# Nanobody mutations against ribosomal protein bS6

The target is small ribosomal subunit protein bS6 from Poribacteria bacterium.

Target sequence: MRRLYETIFIINPDSENAVFEQTIADVRNLIESNGYEVKKLDPWGRRRLAYEVKGHTEGYYVLMVFESEPDFIEQLQRHYRITESIIKYMVVNFEGNLTQPLPEAAENQTEEVSNIEQGSEGVEK

Starting nanobody, numbered sequentially like the target: DVQLVESGGGLVQPGGSLRLSCAASGDTSSILSMGWYRQAPGKQRELVATISQDGYTLYADSVKGRFTISRDNAKNTVYLQMNSLRPEDTAVYYCNATVAGEGIYYDTYWGQGTLVTVSS

All structures and binding effects described here are predicted by computation rather than measured in a laboratory.

## T108I and Y109A

Binder residues T108 and Y109, both in CDR3, have no stable contact with the target. Replacing them is predicted to be tolerated, with no real gain, so the starting design remains the incumbent, the best design so far. The pose shifts and I108 grazes target L98 and E111, while A109 stays free. Probably little was at stake in either side chain.

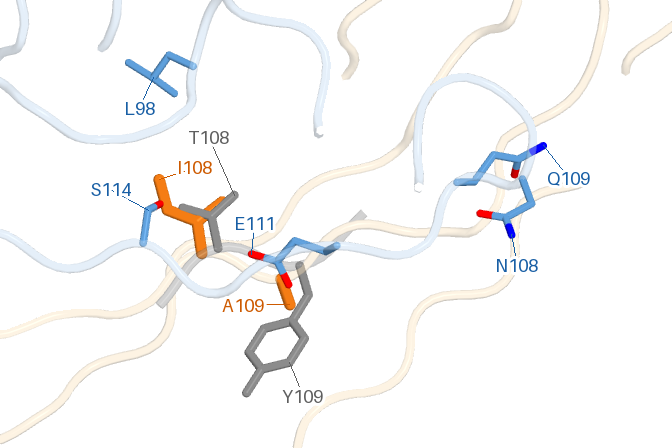
T108I and Y109A near target L98, N108, Q109 and E111, with old side chains gray, new ones orange and target residues blue. Dashes in these pictures mark polar contacts in a single prediction; a bond that most other predictions lack is treated as absent in the text.

## T98H and A100Q

In CDR3, T98 hydrogen-bonds to target K40 and D42 and rests against target W44, while A100 only brushes target R47. This mutant is predicted to impair binding severely, and no reliable complex emerges. A histidine ring may be unable to reproduce threonine's compact hydrogen-bonding geometry, although A100Q could also be responsible.

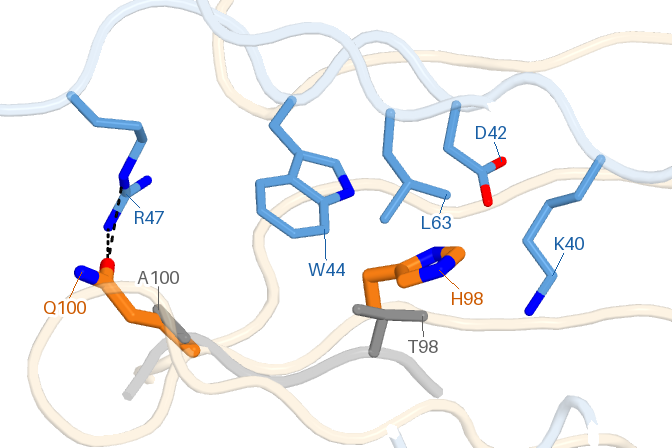
T98H and A100Q beside target K40, D42, W44 and R47.

## S33T and L58A

S33 in CDR1 hydrogen-bonds to target D42, and L58 in CDR2 lies against target L41. The mutant comes out ahead in the prediction and becomes the incumbent. T33 now packs against D42, while A58 keeps only a light touch on L41. Elsewhere, binder I104 gains contact with target I8, and binder W110 with target Q100. Threonine's extra methyl group may improve the fit, or the smaller residue at 58 may let the nanobody settle differently.

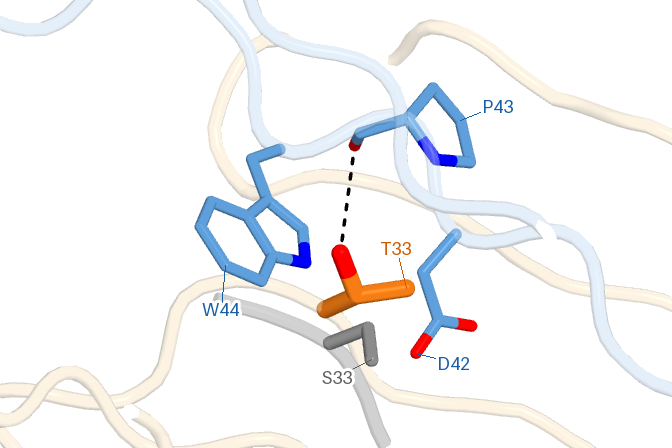
S33T beside target D42, P43 and W44.

## I104T and Y105R

Within CDR3, I104 contacts target I8, M90, V123 and K125, and Y105 also leans on K125. Predicted binding is essentially unchanged, and the incumbent stays. T104 still reaches I8 and M90, R105 finds no lasting partner, and binder R45 loses its contact with target T99. The lost contacts with V123 and K125, at the target's C-terminal tip, appear to be worth little.

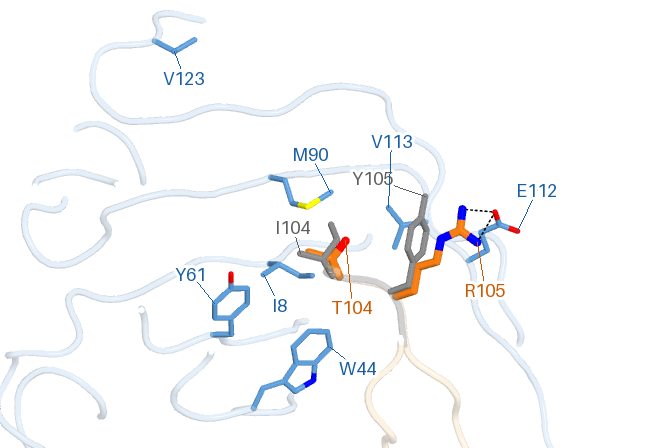
I104T and Y105R with target I8, M90, V123 and nearby residues.

## L32Q and Y109P

L32 in CDR1 sits against target W44 and R47, and binder Y109 now touches target N108. The pair is predicted to be highly damaging, leaving the binding mode unresolved. Glutamine puts a polar amide where leucine covered an indole ring, and proline constrains the CDR3 backbone. Either could explain the loss.

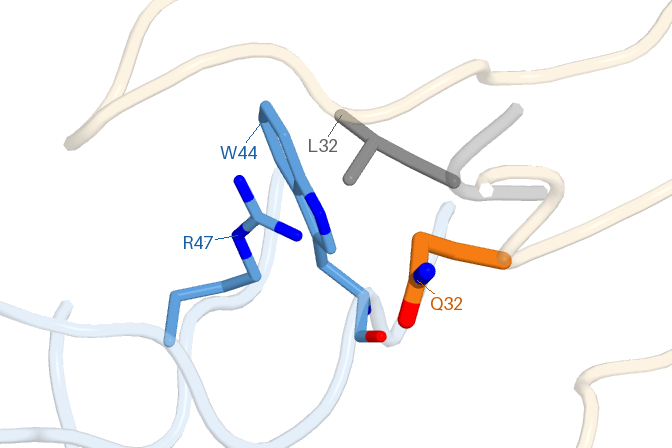
L32Q next to target W44 and R47.

## D54Q, D107L and Y109R

D54 in CDR2 skims target G45 and Y60. In CDR3, D107 hydrogen-bonds to target T110 and Y109 contacts target N108. A steep drop follows: the mutant is expected to reduce affinity greatly, and its placement is uncertain. Leucine cannot keep the side-chain hydrogen bonding of D107, and the binder loses negative charge near an arginine-rich target strand, but the individual effects cannot be separated.

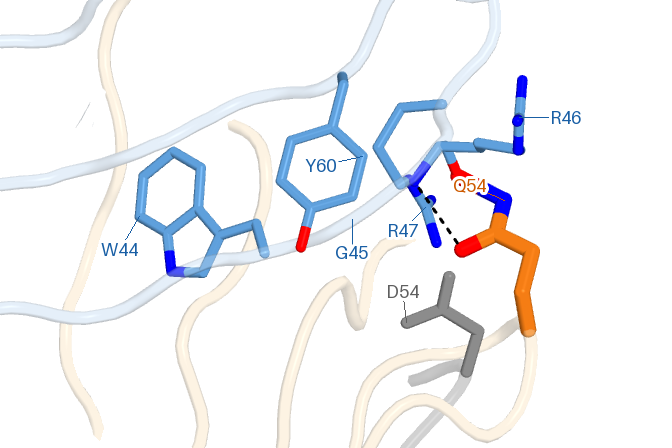
D54Q near target G45, R46, R47 and Y60.

## Y56L, G103L and Y105R

Y56 in CDR2 lies against target E21, I24, P43 and Y60. In CDR3, G103 makes a backbone hydrogen bond to target R47, and Y105 touches target K125. Together these mutations are predicted to boost binding substantially, and all three enter the incumbent.

L56 contacts target F20, E21, P43 and Y60, and binder D54 now packs against Y60 too. L103 preserves the backbone bond, R105 has no steady partner, and binder D1 comes near the like-charged target E107. Leucine may fit between the target's helix and sheet better than a long, flat tyrosine, while replacing glycine may stiffen CDR3. Y105R is a less likely source of the gain, having been part of a neutral mutant earlier.

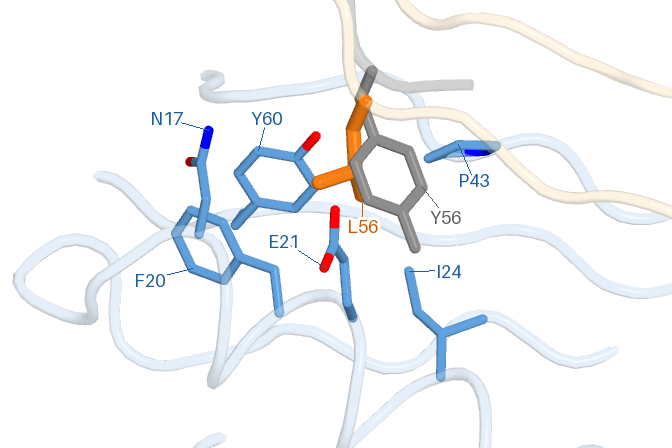
Y56L among target F20, E21, I24, P43 and Y60.

## D54N, L56S and Y106F

Binder D54 hydrogen-bonds to and packs against target Y60, and L56 contacts target F20, E21, P43 and Y60. Y106 in CDR3 hydrogen-bonds to target E6 and nestles against E6, W44 and L63. In the prediction, this mutant comes out behind.

The nanobody adopts a different pose: N54 brushes target D42, S56 makes a backbone hydrogen bond to target K40, and F106 moves to a patch including target I8, I10, Y61 and M90. Losing both the tyrosine hydroxyl and the leucine's nonpolar bulk plausibly removes anchors of the earlier arrangement.

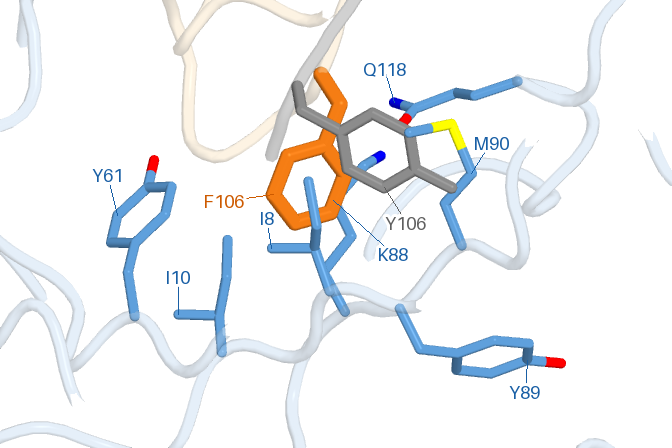
Y106F in an overlay of the two binders, with target I8, I10, Y61, K88, Y89 and M90.

## T33S and T108D

Binder T33 packs against target D42 and hydrogen-bonds to the backbone of target P43, while T108 now touches and hydrogen-bonds to target E111. The changes are predicted to diminish binding. S33 hydrogen-bonds to D42 instead of P43. D108 forms a salt bridge with target K40 but also approaches the negative D42, so repulsion may offset the attraction. Binder L32 gains contact with target R47, and binder R45 loses target T99.

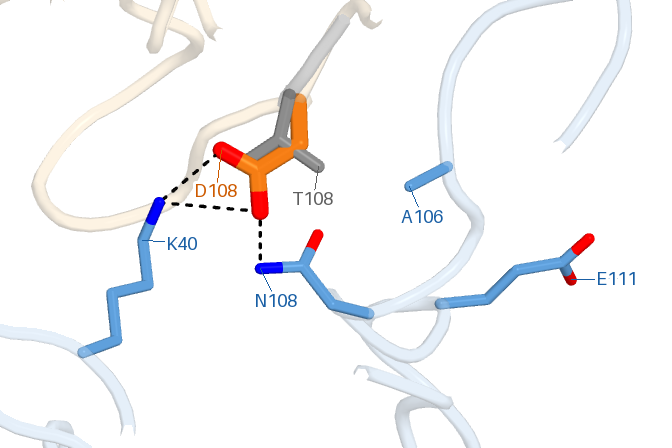
T108D with target K40, A106, N108 and E111.

## T50I and I104V

T50 in CDR2 hydrogen-bonds to the backbone of target L41, and binder I104 contacts target I8, M90 and I116. This combination falls far behind in the prediction, without a trustworthy pose. T50I is the likelier cause: isoleucine has no hydroxyl to offer the target backbone, whereas position 104 has already accepted threonine, which is about the size of valine.

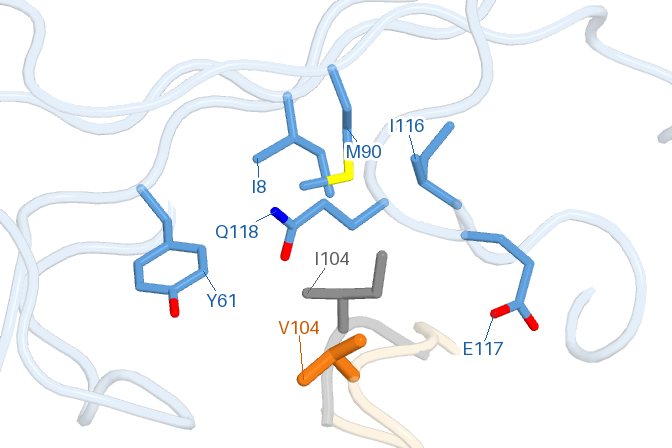
I104V in an overlay with target I8, Y61, M90 and I116.

## T33F and L103Y

Binder T33 sits against target D42 and bonds to the P43 backbone, and L103 uses its own backbone to bond to target R47. Introducing the two aromatic residues is expected to reduce affinity sharply, and the complex cannot be modelled with confidence. Phenylalanine lacks a hydroxyl and is probably too large for position 33, though the tyrosine may contribute too.

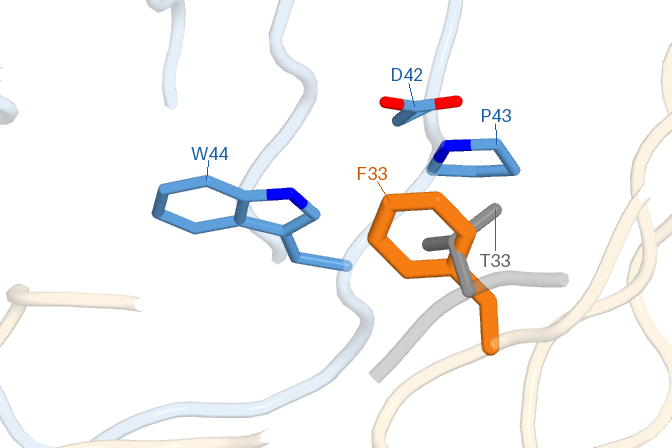
T33F beside target D42, P43 and W44.

## L32Y, T50L and R105S

Binder L32 covers target W44, T50 bonds to the backbone of target L41, and R105 has no regular partner. The prediction is that binding is badly impaired, with no dependable pose. As with isoleucine, leucine at 50 removes the hydrogen-bonding hydroxyl, and tyrosine at 32 may crowd W44.

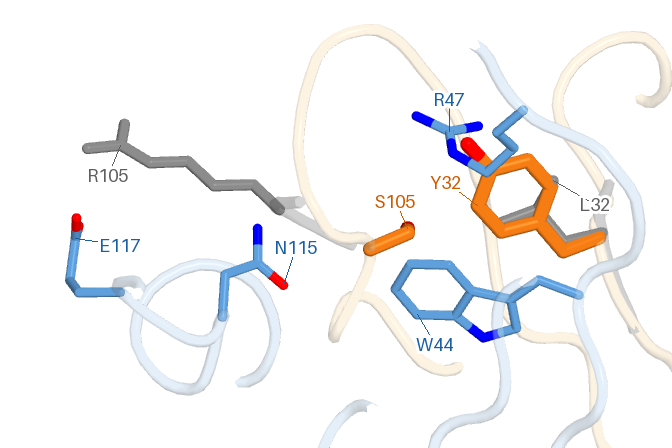
L32Y and R105S in an overlay with target W44, R47, N115 and E117.

## T33S, G101L and T108G

Binder T33 engages target D42 and P43. In CDR3, G101 lightly touches target R47 and T108 hydrogen-bonds to target E111. The mutant is expected to reduce affinity. S33 still packs against D42 but loses the bond to P43, and neither L101 nor G108 holds a contact, although binder L32 picks up R47. Both weakened mutants with serine at 33 lack that backbone bond, but both also alter position 108, so the blame remains shared.

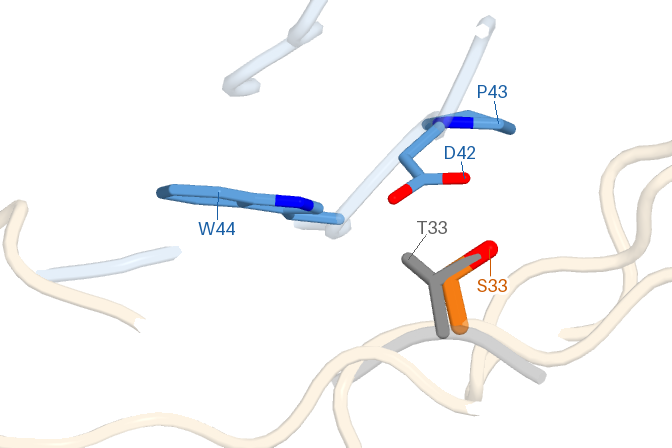
T33S alongside target D42, P43 and W44.

## T33K and Y106N

Binder T33 contacts target D42 and P43, while Y106 bonds to target E6 and lies against target W44 and L63. These mutations are predicted to be very damaging, and no convincing pose is found. Lysine might seem a natural partner for D42, but it is probably too long for a site that suits threonine. Asparagine likely cannot match tyrosine's reach or packing surface.

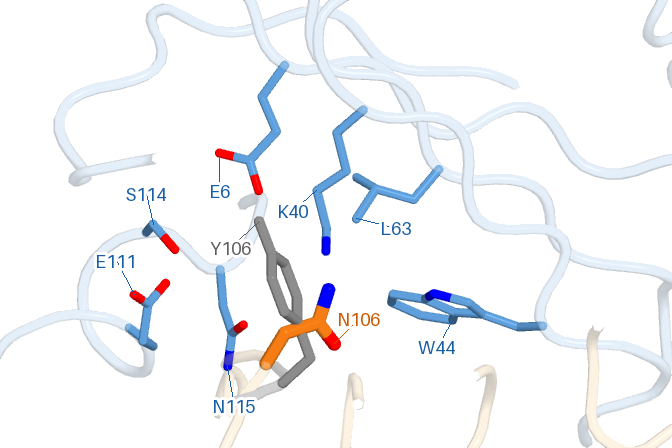
Y106N in an overlay with target E6, K40, W44 and L63.

## T50N and Y106L

The hydrogen bonds at stake run from binder T50 to the target L41 backbone and from binder Y106 to target E6; Y106 also packs against target W44 and L63. Binding is predicted to diminish greatly, and the nanobody's position becomes uncertain. Asparagine is polar but presents its groups differently from threonine, and leucine offers E6 no hydrogen bond. Neither seems a full substitute, although one failure might be enough.

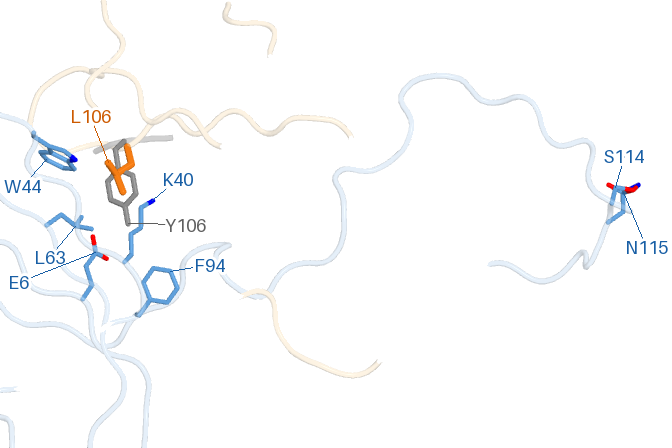
Y106L near target E6, K40, W44 and L63.

## L32I and S52I

Binder L32 rests on target W44, and S52 in CDR2 on target P43. This mutant comes out far behind in the prediction, with no well-defined complex. Isoleucine branches next to the backbone, so it may not fit even where leucine does, and at 52 it adds considerable bulk against the proline.

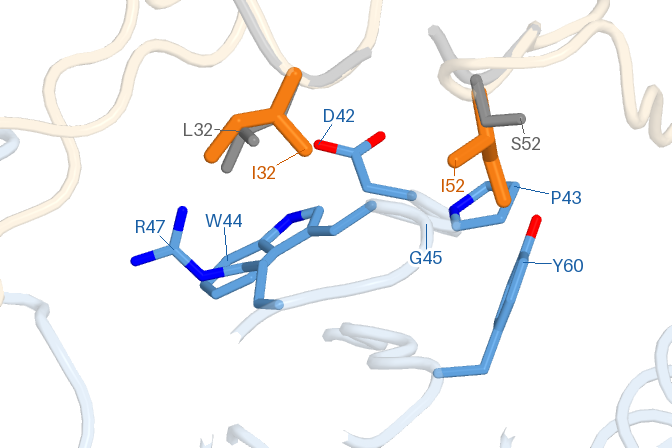
S52I and L32I in an overlay with target D42, P43, W44 and R47.

## E102G and I104T

In CDR3, E102 has no persistent target contact, while I104 touches target I8, M90 and I116. The pair is predicted to improve binding, and this mutant becomes the incumbent.

G102 makes a backbone hydrogen bond to target R47, and T104 retains I8 and M90. Binder L103 gains contact with target A50, binder L32 packs against R47, and binder D1 is no longer close to target E107. Glycine's flexibility may let the loop settle onto R47. The earlier neutral mutant containing I104T points toward E102G as the source of the gain, but that comparison involves a different background.

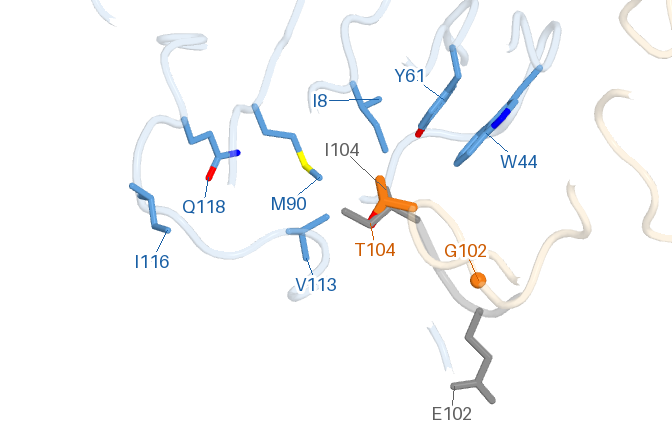
I104T and E102G with target I8, W44, M90 and I116.

## T33S, L56F and L103G

Binder T33 engages target D42 and P43, and L56 contacts target N17, E21, P43 and Y60. L103 bonds through its backbone to target R47 and packs against target A50. The mutant is predicted to impair binding strongly.

S33 bonds to D42 instead of P43. F56 touches E21, I24 and P43 but misses Y60. G103 keeps its backbone bond but loses A50, and binder G102 lets go of R47. Binder K64 also approaches the like-charged target R28. The mutant largely undoes earlier changes, consistent with a preference for leucine over an aromatic ring at 56 or over glycine at 103.

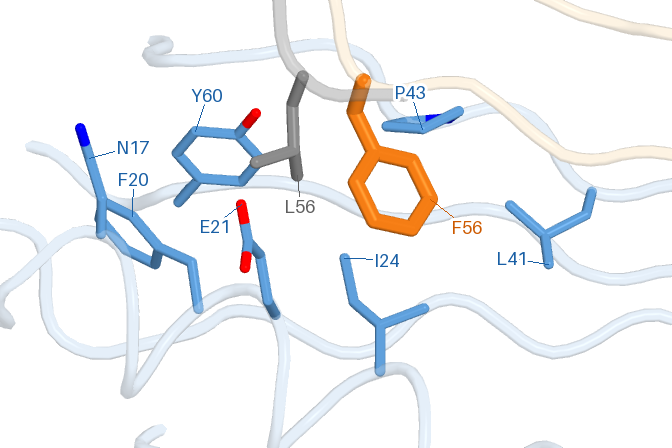
L56F among target N17, E21, I24, P43 and Y60.

## The resulting design

The best design carries S33T, Y56L, L58A, E102G, G103L, I104T and Y105R. It comes out far ahead of the starting nanobody in the prediction, and its interface is modelled with confidence.

Final sequence: DVQLVESGGGLVQPGGSLRLSCAASGDTSSILTMGWYRQAPGKQRELVATISQDGLTAYADSVKGRFTISRDNAKNTVYLQMNSLRPEDTAVYYCNATVAGGLTRYDTYWGQGTLVTVSS

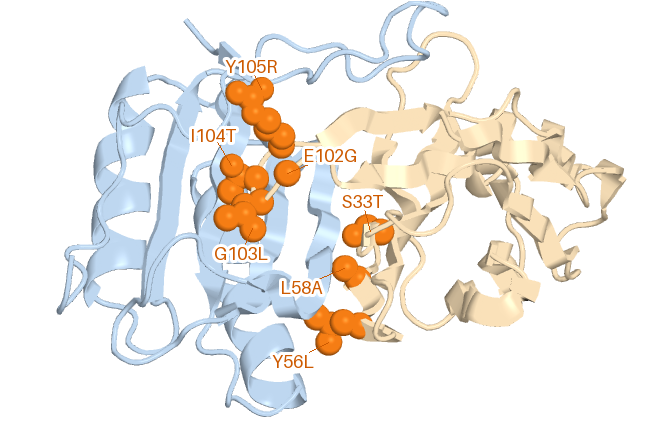
The whole final complex, with the target pale blue, the binder pale orange and side chains that differ from the start as orange spheres.

## What the predictions favor against bS6

The interface centers on the target strand from K40 to R47. Along it, the predictions favor compact hydroxyl-bearing binder residues: T50 for the L41 backbone, T33 for D42 and the P43 backbone, T98 for K40 and D42, and S52 against P43.

Around that strand, they favor leucine at binder position 32 over target W44, and leucine at 56 between the target helix and Y60, with binder D54 bonding to Y60. Tyrosine at 106 combines packing on target W44 and L63 with a hydrogen bond to target E6. Binder G102 and L103 hold target R47 through their backbones, while threonine at 104 is enough for target I8 and M90. Position 105 appears to need no target contact.

The changes to avoid are larger side chains at 33, 50, 52 or 98, replacements for L32 or Y106, and serine or an aromatic ring at 56. A new salt bridge beside a like charge is also a doubtful bargain. Every mutant combines several mutations, so these preferences are inferences from recurring patterns rather than isolated effects.